Shaping a minibinder against elongation factor 1-beta

The surface covered on elongation factor 1-beta from Methanocella arvoryzae consists of two loops and the strands beside them. One loop presents a phenylalanine among aliphatic neighbors, while the other carries two aspartates and, with a nearby glutamate, gives the site an acidic side.

Target sequence: MADVVASIRVMPDSADRDLNELMDALKAAVPAGTKFQKFELKPIAFGLKAIMATVTVDDSEGGTEPVEEAWSKVPGVESVNVEATGRAF

Starting binder, 91 residues: SPPPEYRYEGIFDENGNLVEVIRDDNVPPDLLREAKRILRLIRLSADMVGESDEIDLGDYTLRIEIVSAFERDGRRLFRIRFDFFRKEDSQ

Modelled complex:
Amino acid sequence: MADVVASIRVMPDSADRDLNELMDALKAAVPAGTKFQKFELKPIAFGLKAIMATVTVDDSEGGTEPVEEAWSKVPGVESVNVEATGRAF
Amino acid sequence: SPPPEYRYEGIFDENGNLVEVIRDDNVPPDLLREAKRILRLIRLSADMVGESDEIDLGDYTLRIEIVSAFERDGRRLFRIRFDFFRKEDSQ
């Protein structure tokens, strides 16, 4: 019934990683039950940036676990961490 | 400004792998692990010497400084300093 909005931090495996290609790959890997909303780039240090993703998931179908697992397998991803969740309409 | 709560300093190779510890003020293992993880994601180069940057680590701000670069046994190495500053309680 209620969808959950999640903020997910995706760390690339290098400051040299092409983030546009990585974001495209992440969008292509979005599993069923997850609705991609947006990406934002967050500077970390020395040119390294995190990809901050906003997604909507169905809490009754495993929440964020499917997208965490799918995105962790994308080449160029160092880590995937859910930082916040909230209810959506 | 106040001194860091913890300081760590070491010699690292171009890929961010630790070669030698110079100083370790008993940095909590989780903080040190995260700092080293970030360093491995940075492509170190000699033109970064003298630069520093700060990273948000939740309750701490991490400052990474590229102190110097030199060659040893045909390898490019870097002296790197991690300073951990505790953030204030108010958020």

All structures and outcomes here come from computation, and none reflects a measured affinity.

Initially, binder Ile42, Ile64 and Ile66 gather around target Phe46, while binder Asp53 and Ile55 lie along target residues 44 to 46. Binder Arg37, Leu41 and Arg43 meet the acidic side. Each candidate makes substitutions in the running best, which begins as this starting binder.

S52M/I55F/I64F is predicted to be very harmful. Binder Ile55 had rested on target Ile44 and Ala45, and binder Ile64 on target Phe46, which binder Ser52 only grazed. The candidate has no reliable placement, perhaps because three larger side chains crowd a closely fitted patch.

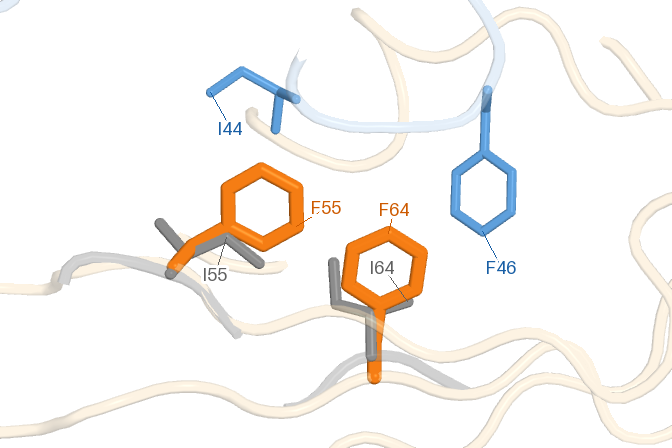
I55F/I64F near target Ile44 and Phe46, with the old binder laid onto the new pose, old side chains gray, new ones orange and target residues blue. These views use one predicted model apiece and draw its polar contacts as dashes; the discussion ignores those that don't recur across predictions.

K36R/D53E is computed to be unfavorable. Binder Lys36 had no steady contact, but Asp53 hydrogen-bonded to the backbone of target Phe46. Glutamate keeps the charge and adds a methylene, which may overshoot that bond, although the new pose is too uncertain to tell.

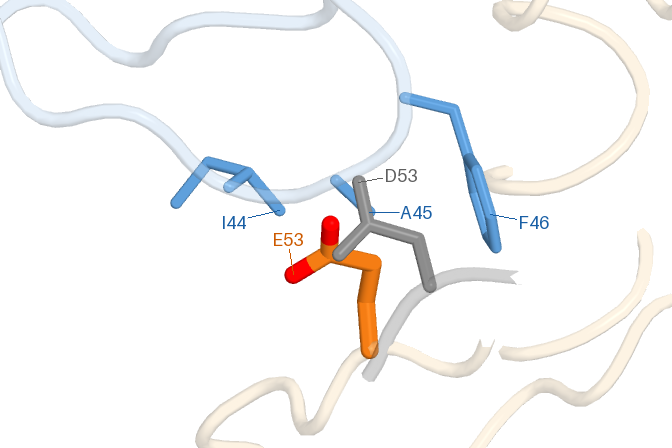
D53E beside target Ile44, Ala45 and Phe46.

With L41K/R43H, predicted binding is reduced. Binder Leu41, in the helix, had packed against target Asp13, Leu48 and Glu78, and binder Arg43 formed a salt bridge with target Asp16. No dependable pose emerges. Lysine may be a poor packing substitute, and the shorter, mostly neutral histidine a poor partner for aspartate.

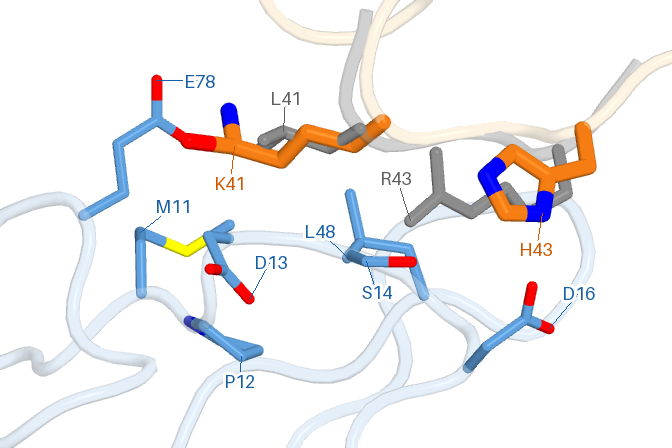
L41K/R43H among target Asp13, Ser14, Asp16, Leu48 and Glu78.

R37T/D53M/I64V is predicted to destabilize the complex greatly. It removes the binder side chains that paired with target Glu78 and hydrogen-bonded to the backbone of target Phe46, and shortens another that touched Phe46. Any of these losses could matter, and the new contacts cannot be assigned.

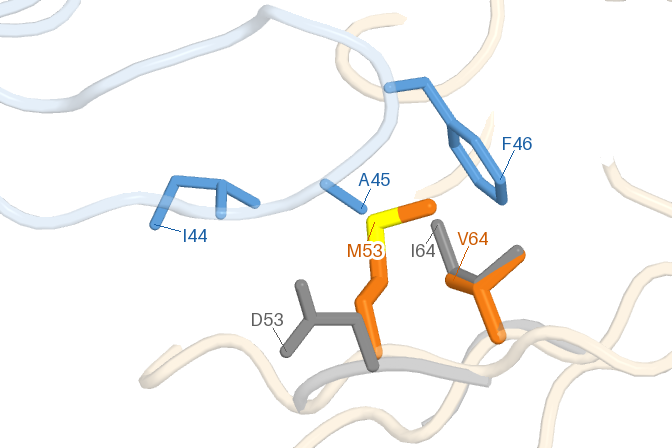
D53M/I64V near target Ile44, Ala45 and Phe46, with the old binder laid onto the new pose.

M48Y/I55V is predicted to be helpful. Met48, in a binder loop, had no steady partner, whereas tyrosine packs against target Phe46. Binder Val55 keeps target Ile44 but gives up Ala45. Elsewhere, binder Ile42 gains target Leu48, and binder Arg43 loses its hydrogen bond to target Ser14. The added aromatic contact plausibly outweighs the losses, and this candidate becomes the running best.

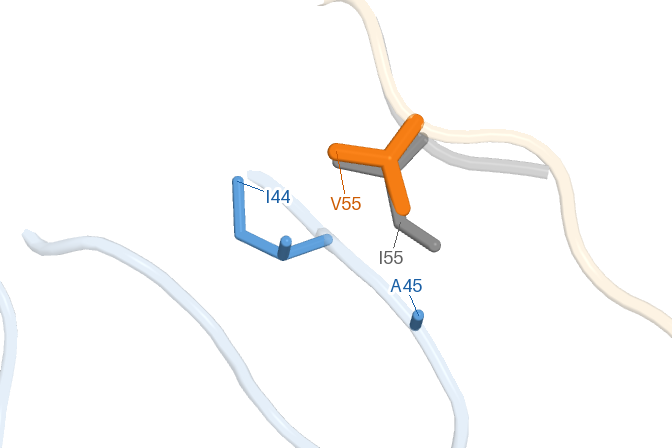
I55V beside target Ile44 and Ala45.

For E14K/Y48D, the predicted effect is negative. Binder Glu14 had no lasting contact, so the likelier cause is exchanging the tyrosine against target Phe46 for a small, charged side chain. The binder's position is left uncertain.

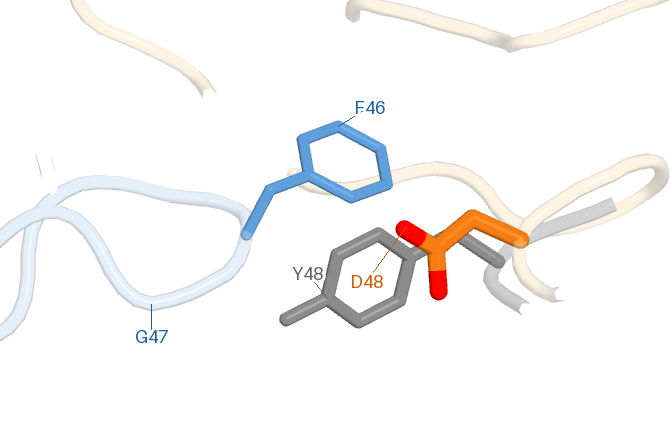
Y48D near target Phe46 and Gly47.

L41N/D53I is computed to be strongly unfavorable. Binder position 41 turns polar where it had touched target Leu48, and binder position 53 can no longer offer a side-chain hydrogen bond to target Phe46. Both mismatches are plausible causes, though there is no trustworthy pose to confirm them.

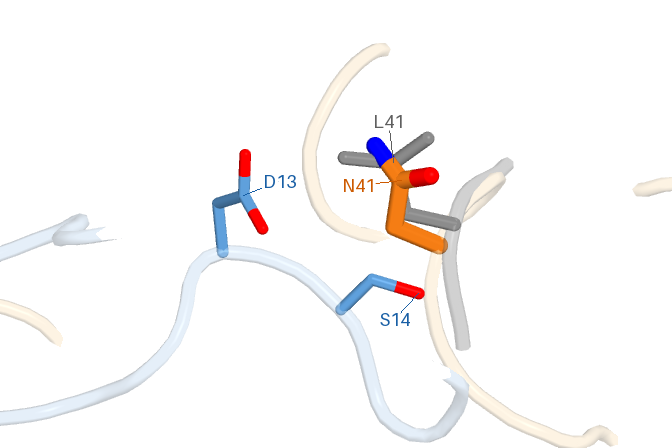
L41N near target Asp13 and Ser14, with the old binder laid onto the new pose.

L41V/R43K is predicted to be harmful. Binder Val41 keeps leucine's contacts and adds target Met11, and binder Lys43 still pairs with target Asp16. The cost may be indirect: binder Arg37 trades its salt bridge with target Glu78 for simple packing, and binder Tyr48 loses its packing against target Phe46.

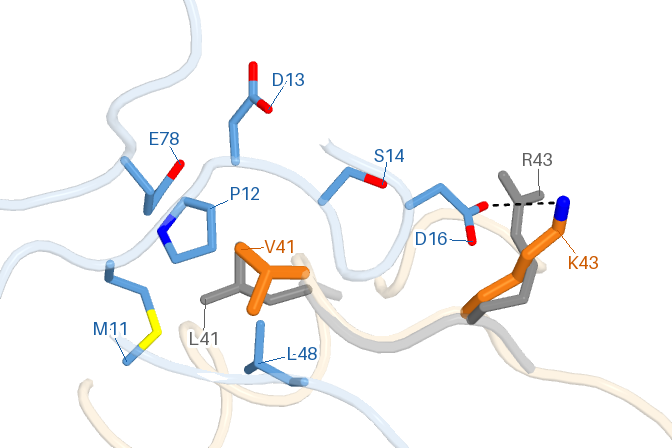
L41V/R43K among target Met11, Asp13, Asp16, Leu48 and Glu78.

With S52G/E54V, predicted binding is sharply reduced. Binder Ser52 and Glu54 only brushed target Phe46 and Ile44, respectively, so their contacts do not explain the result. Glycine may loosen the binder strand, but the complex is not modelled with confidence.

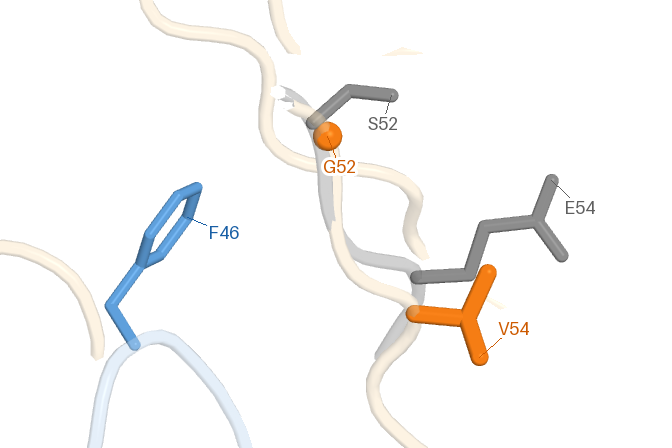
S52G/E54V near target Phe46.

V55L/I66F is predicted to stabilize the complex. Binder Leu55 reaches both target Ile44 and Ala45, where valine reached only the first, and binder Phe66 replaces an aliphatic contact with target Phe46 by an aromatic one. Fuller nonpolar packing seems to compensate for binder Asp53 losing its hydrogen bond to the target backbone. Both substitutions enter the running best.

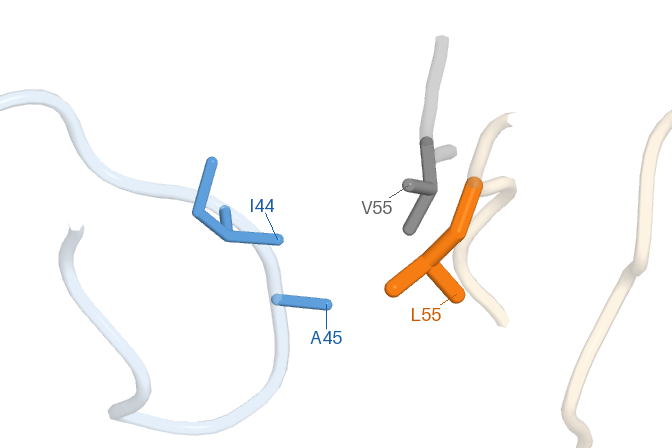
V55L beside target Ile44 and Ala45.

For Y48D/E54D/L55V, the predicted effect is strongly negative. Binder Asp48 still touches target Phe46, but a carboxylate probably suits that ring poorly. Binder Val55 loses target Ala45, and binder Asp54 merely grazes target Ile44. Although binder Asp53 regains its hydrogen bond, Arg43 loses those it makes in the running best to the backbones of target Ala15 and Phe46.

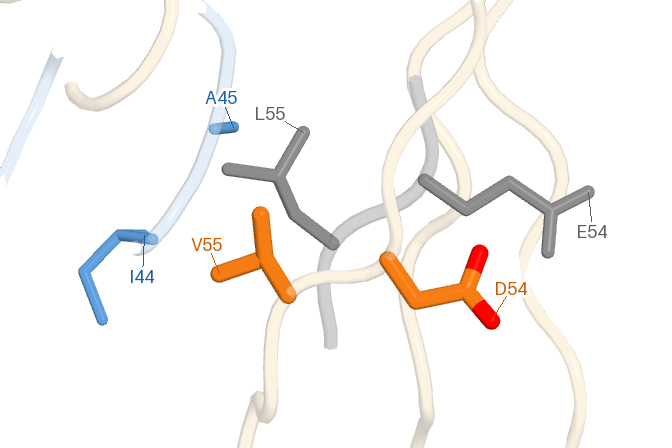
E54D/L55V beside target Ile44 and Ala45.

R43K/E51W/F66V is computed to be highly unfavorable. Binder Lys43 preserves the salt bridge to target Asp16 but neither hydrogen bond to the target backbone, suggesting that charge alone is insufficient. Binder Val66 offers target Phe46 a smaller surface, and binder Trp51, like the glutamate before it, hardly reaches that residue. Binder Ile42 and Leu55 also lose target Leu48 and Ala45, respectively.

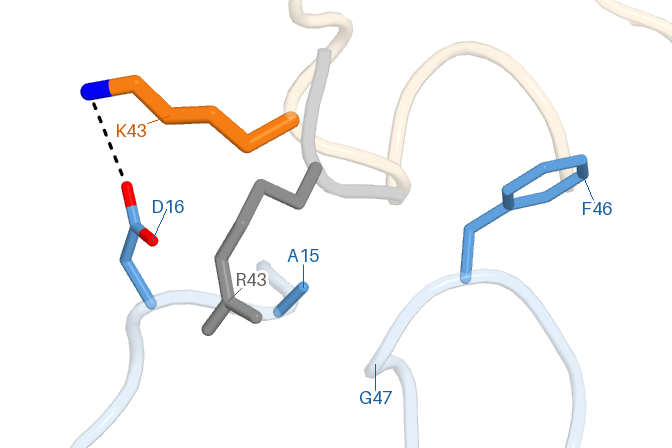
R43K with target Ala15, Asp16, Phe46 and Gly47.

I22L/S52A/L55V is predicted to destabilize the complex. Binder position 22 still lacks a steady contact, and position 52 remains marginal. Valine again gives up target Ala45, while binder Arg43 loses both hydrogen bonds to the target backbone. New bonds from binder Tyr48 and Asp53 to the backbone of target Phe46 apparently do not make up the difference.

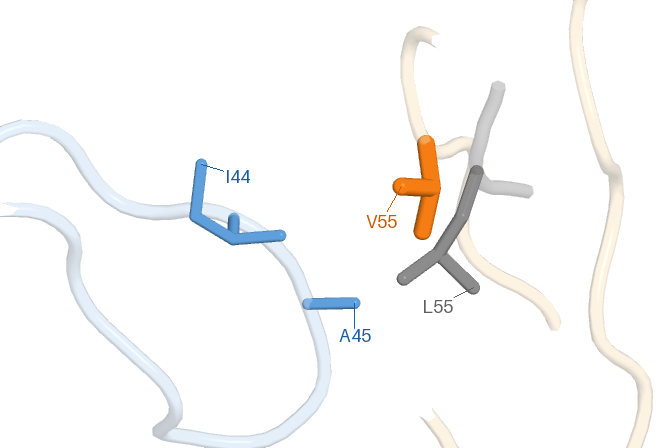
L55V beside target Ile44 and Ala45.

R40K/S52L/D53W is predicted to be very harmful. Binder Arg40 and Ser52 made little or no contact, but Asp53 lay against target Ala45 and Phe46. Tryptophan may be too bulky there, which would fit the absence of a convincing pose.

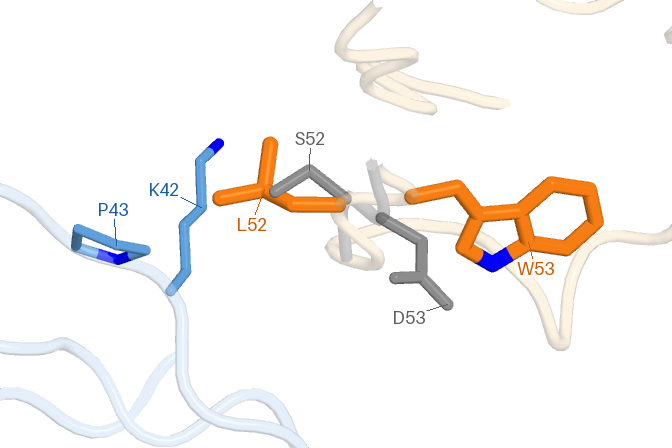
S52L/D53W near target Lys42 and Pro43, with the old binder laid onto the new pose.

With I42Y/I64M/F66Y, predicted binding is greatly reduced. All three original binder residues touched target Phe46, and Ile42 also met target Leu48. Added bulk and two hydroxyl groups may disrupt this nonpolar cluster, though the new arrangement is unresolved.

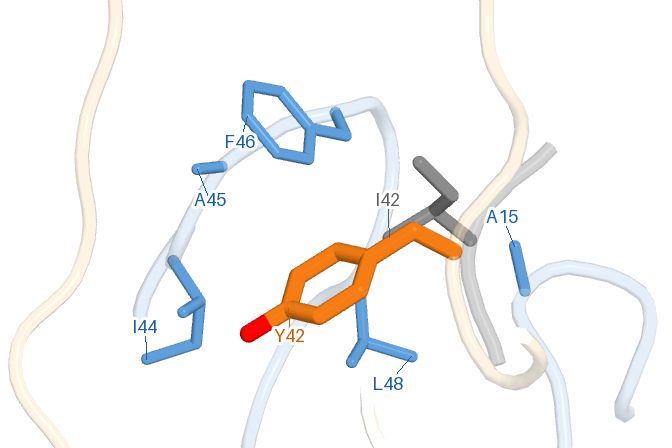
I42Y among target Ala15, Ile44, Ala45, Phe46 and Leu48.

E5R/F66I is computed to be strongly unfavorable. Binder position 5 has no steady contact in either form. Binder Ile66 still meets target Phe46, but binder Arg43 loses its backbone bond to that residue and binder Leu55 loses target Ala45. The ring at 66 may help seat its neighbors, although the charge reversal could also contribute.

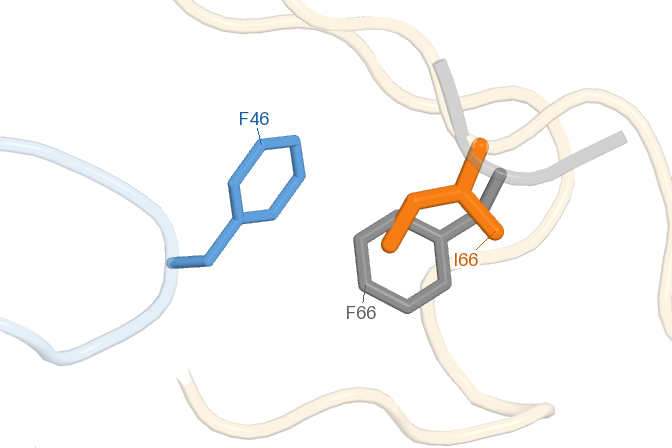
F66I beside target Phe46.

For Y48Q/F70V, the predicted effect is very negative. Binder Gln48 only skims target Phe46, where tyrosine packed against it. Despite some new contacts elsewhere, binder Ile42 loses target Leu48 and binder Arg43 loses its hydrogen bonds to the target backbone. This again suggests a role for the ring at 48, though binder Phe70, which has no steady target contact, might support the fold.

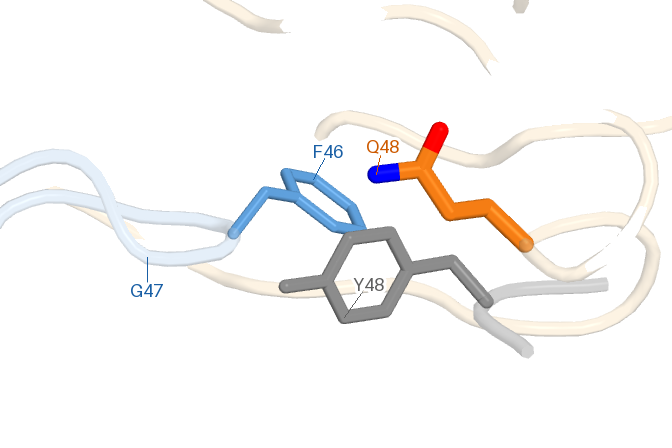
Y48Q near target Phe46 and Gly47.

Y48A/L55Y is predicted to destabilize the complex severely. Alanine removes the ring that lay against target Phe46, and tyrosine puts a large ring where leucine fitted target Ile44 and Ala45. As in the candidate with phenylalanine at 55, no reliable pose is found, hinting that space there is limited.

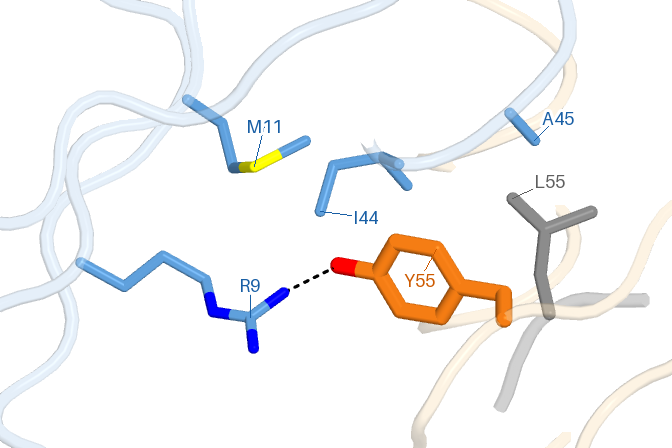
L55Y among target Arg9, Met11, Ile44 and Ala45.

With N26S/I38L/E54D, predicted binding is improved. Binder positions 26, in a loop, and 38, in the helix, have no steady target contact before or after, and binder Asp54 gains only a glancing touch on target Ile44. The contacts do not explain the gain. All three substitutions are carried forward.

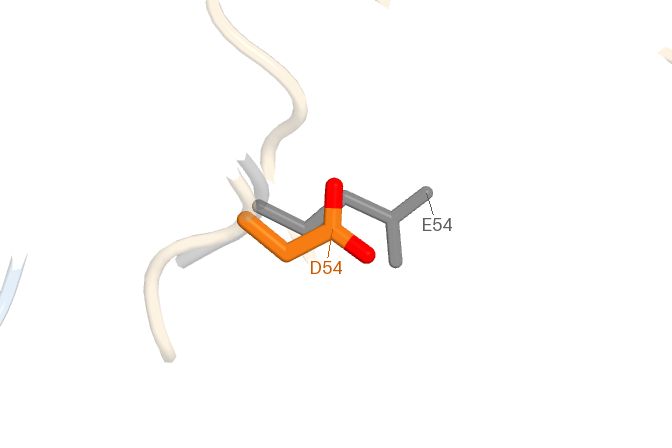
E54D, with no target residue close enough to be drawn.

This candidate is the overall best, differing from the start by N26S/I38L/M48Y/E54D/I55L/I66F. It is computed to be far more favorable than the starting binder, with moderate confidence in the modelled interface.

Final binder: SPPPEYRYEGIFDENGNLVEVIRDDSVPPDLLREAKRLLRLIRLSADYVGESDDLDLGDYTLRIEFVSAFERDGRRLFRIRFDFFRKEDSQ

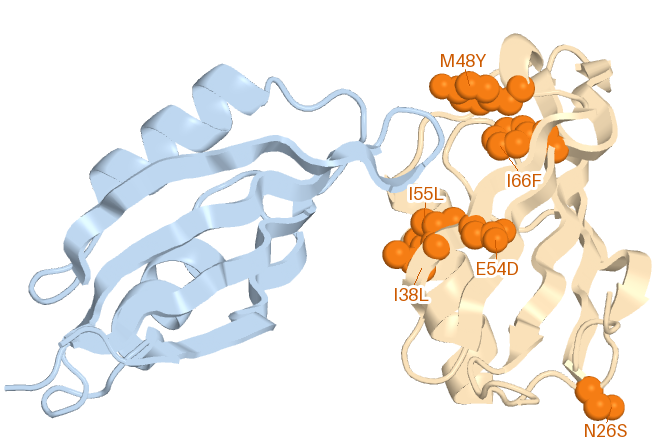
The whole final complex, with the target pale blue, the binder pale orange and side chains that differ from the start as orange spheres.

The predictions favor a binder that surrounds target Phe46 with largely nonpolar side chains: isoleucines at binder positions 42 and 64, tyrosine at 48 and phenylalanine at 66. Beside them, they favor a compact aspartate at 53 and a leucine at 55 that spans target Ile44 and Ala45. On the acidic side, they favor binder Leu41 for packing, binder Arg37 paired with target Glu78, and binder Arg43 engaging both target Asp16 and the target backbone.

The predictions disfavor small or charged replacements and glutamine at binder position 48, aromatic rings at 55, larger side chains at 53, and lysine or histidine at 43. Because every candidate combines substitutions, these preferences are inferences from recurring patterns, and no single residue's contribution is isolated.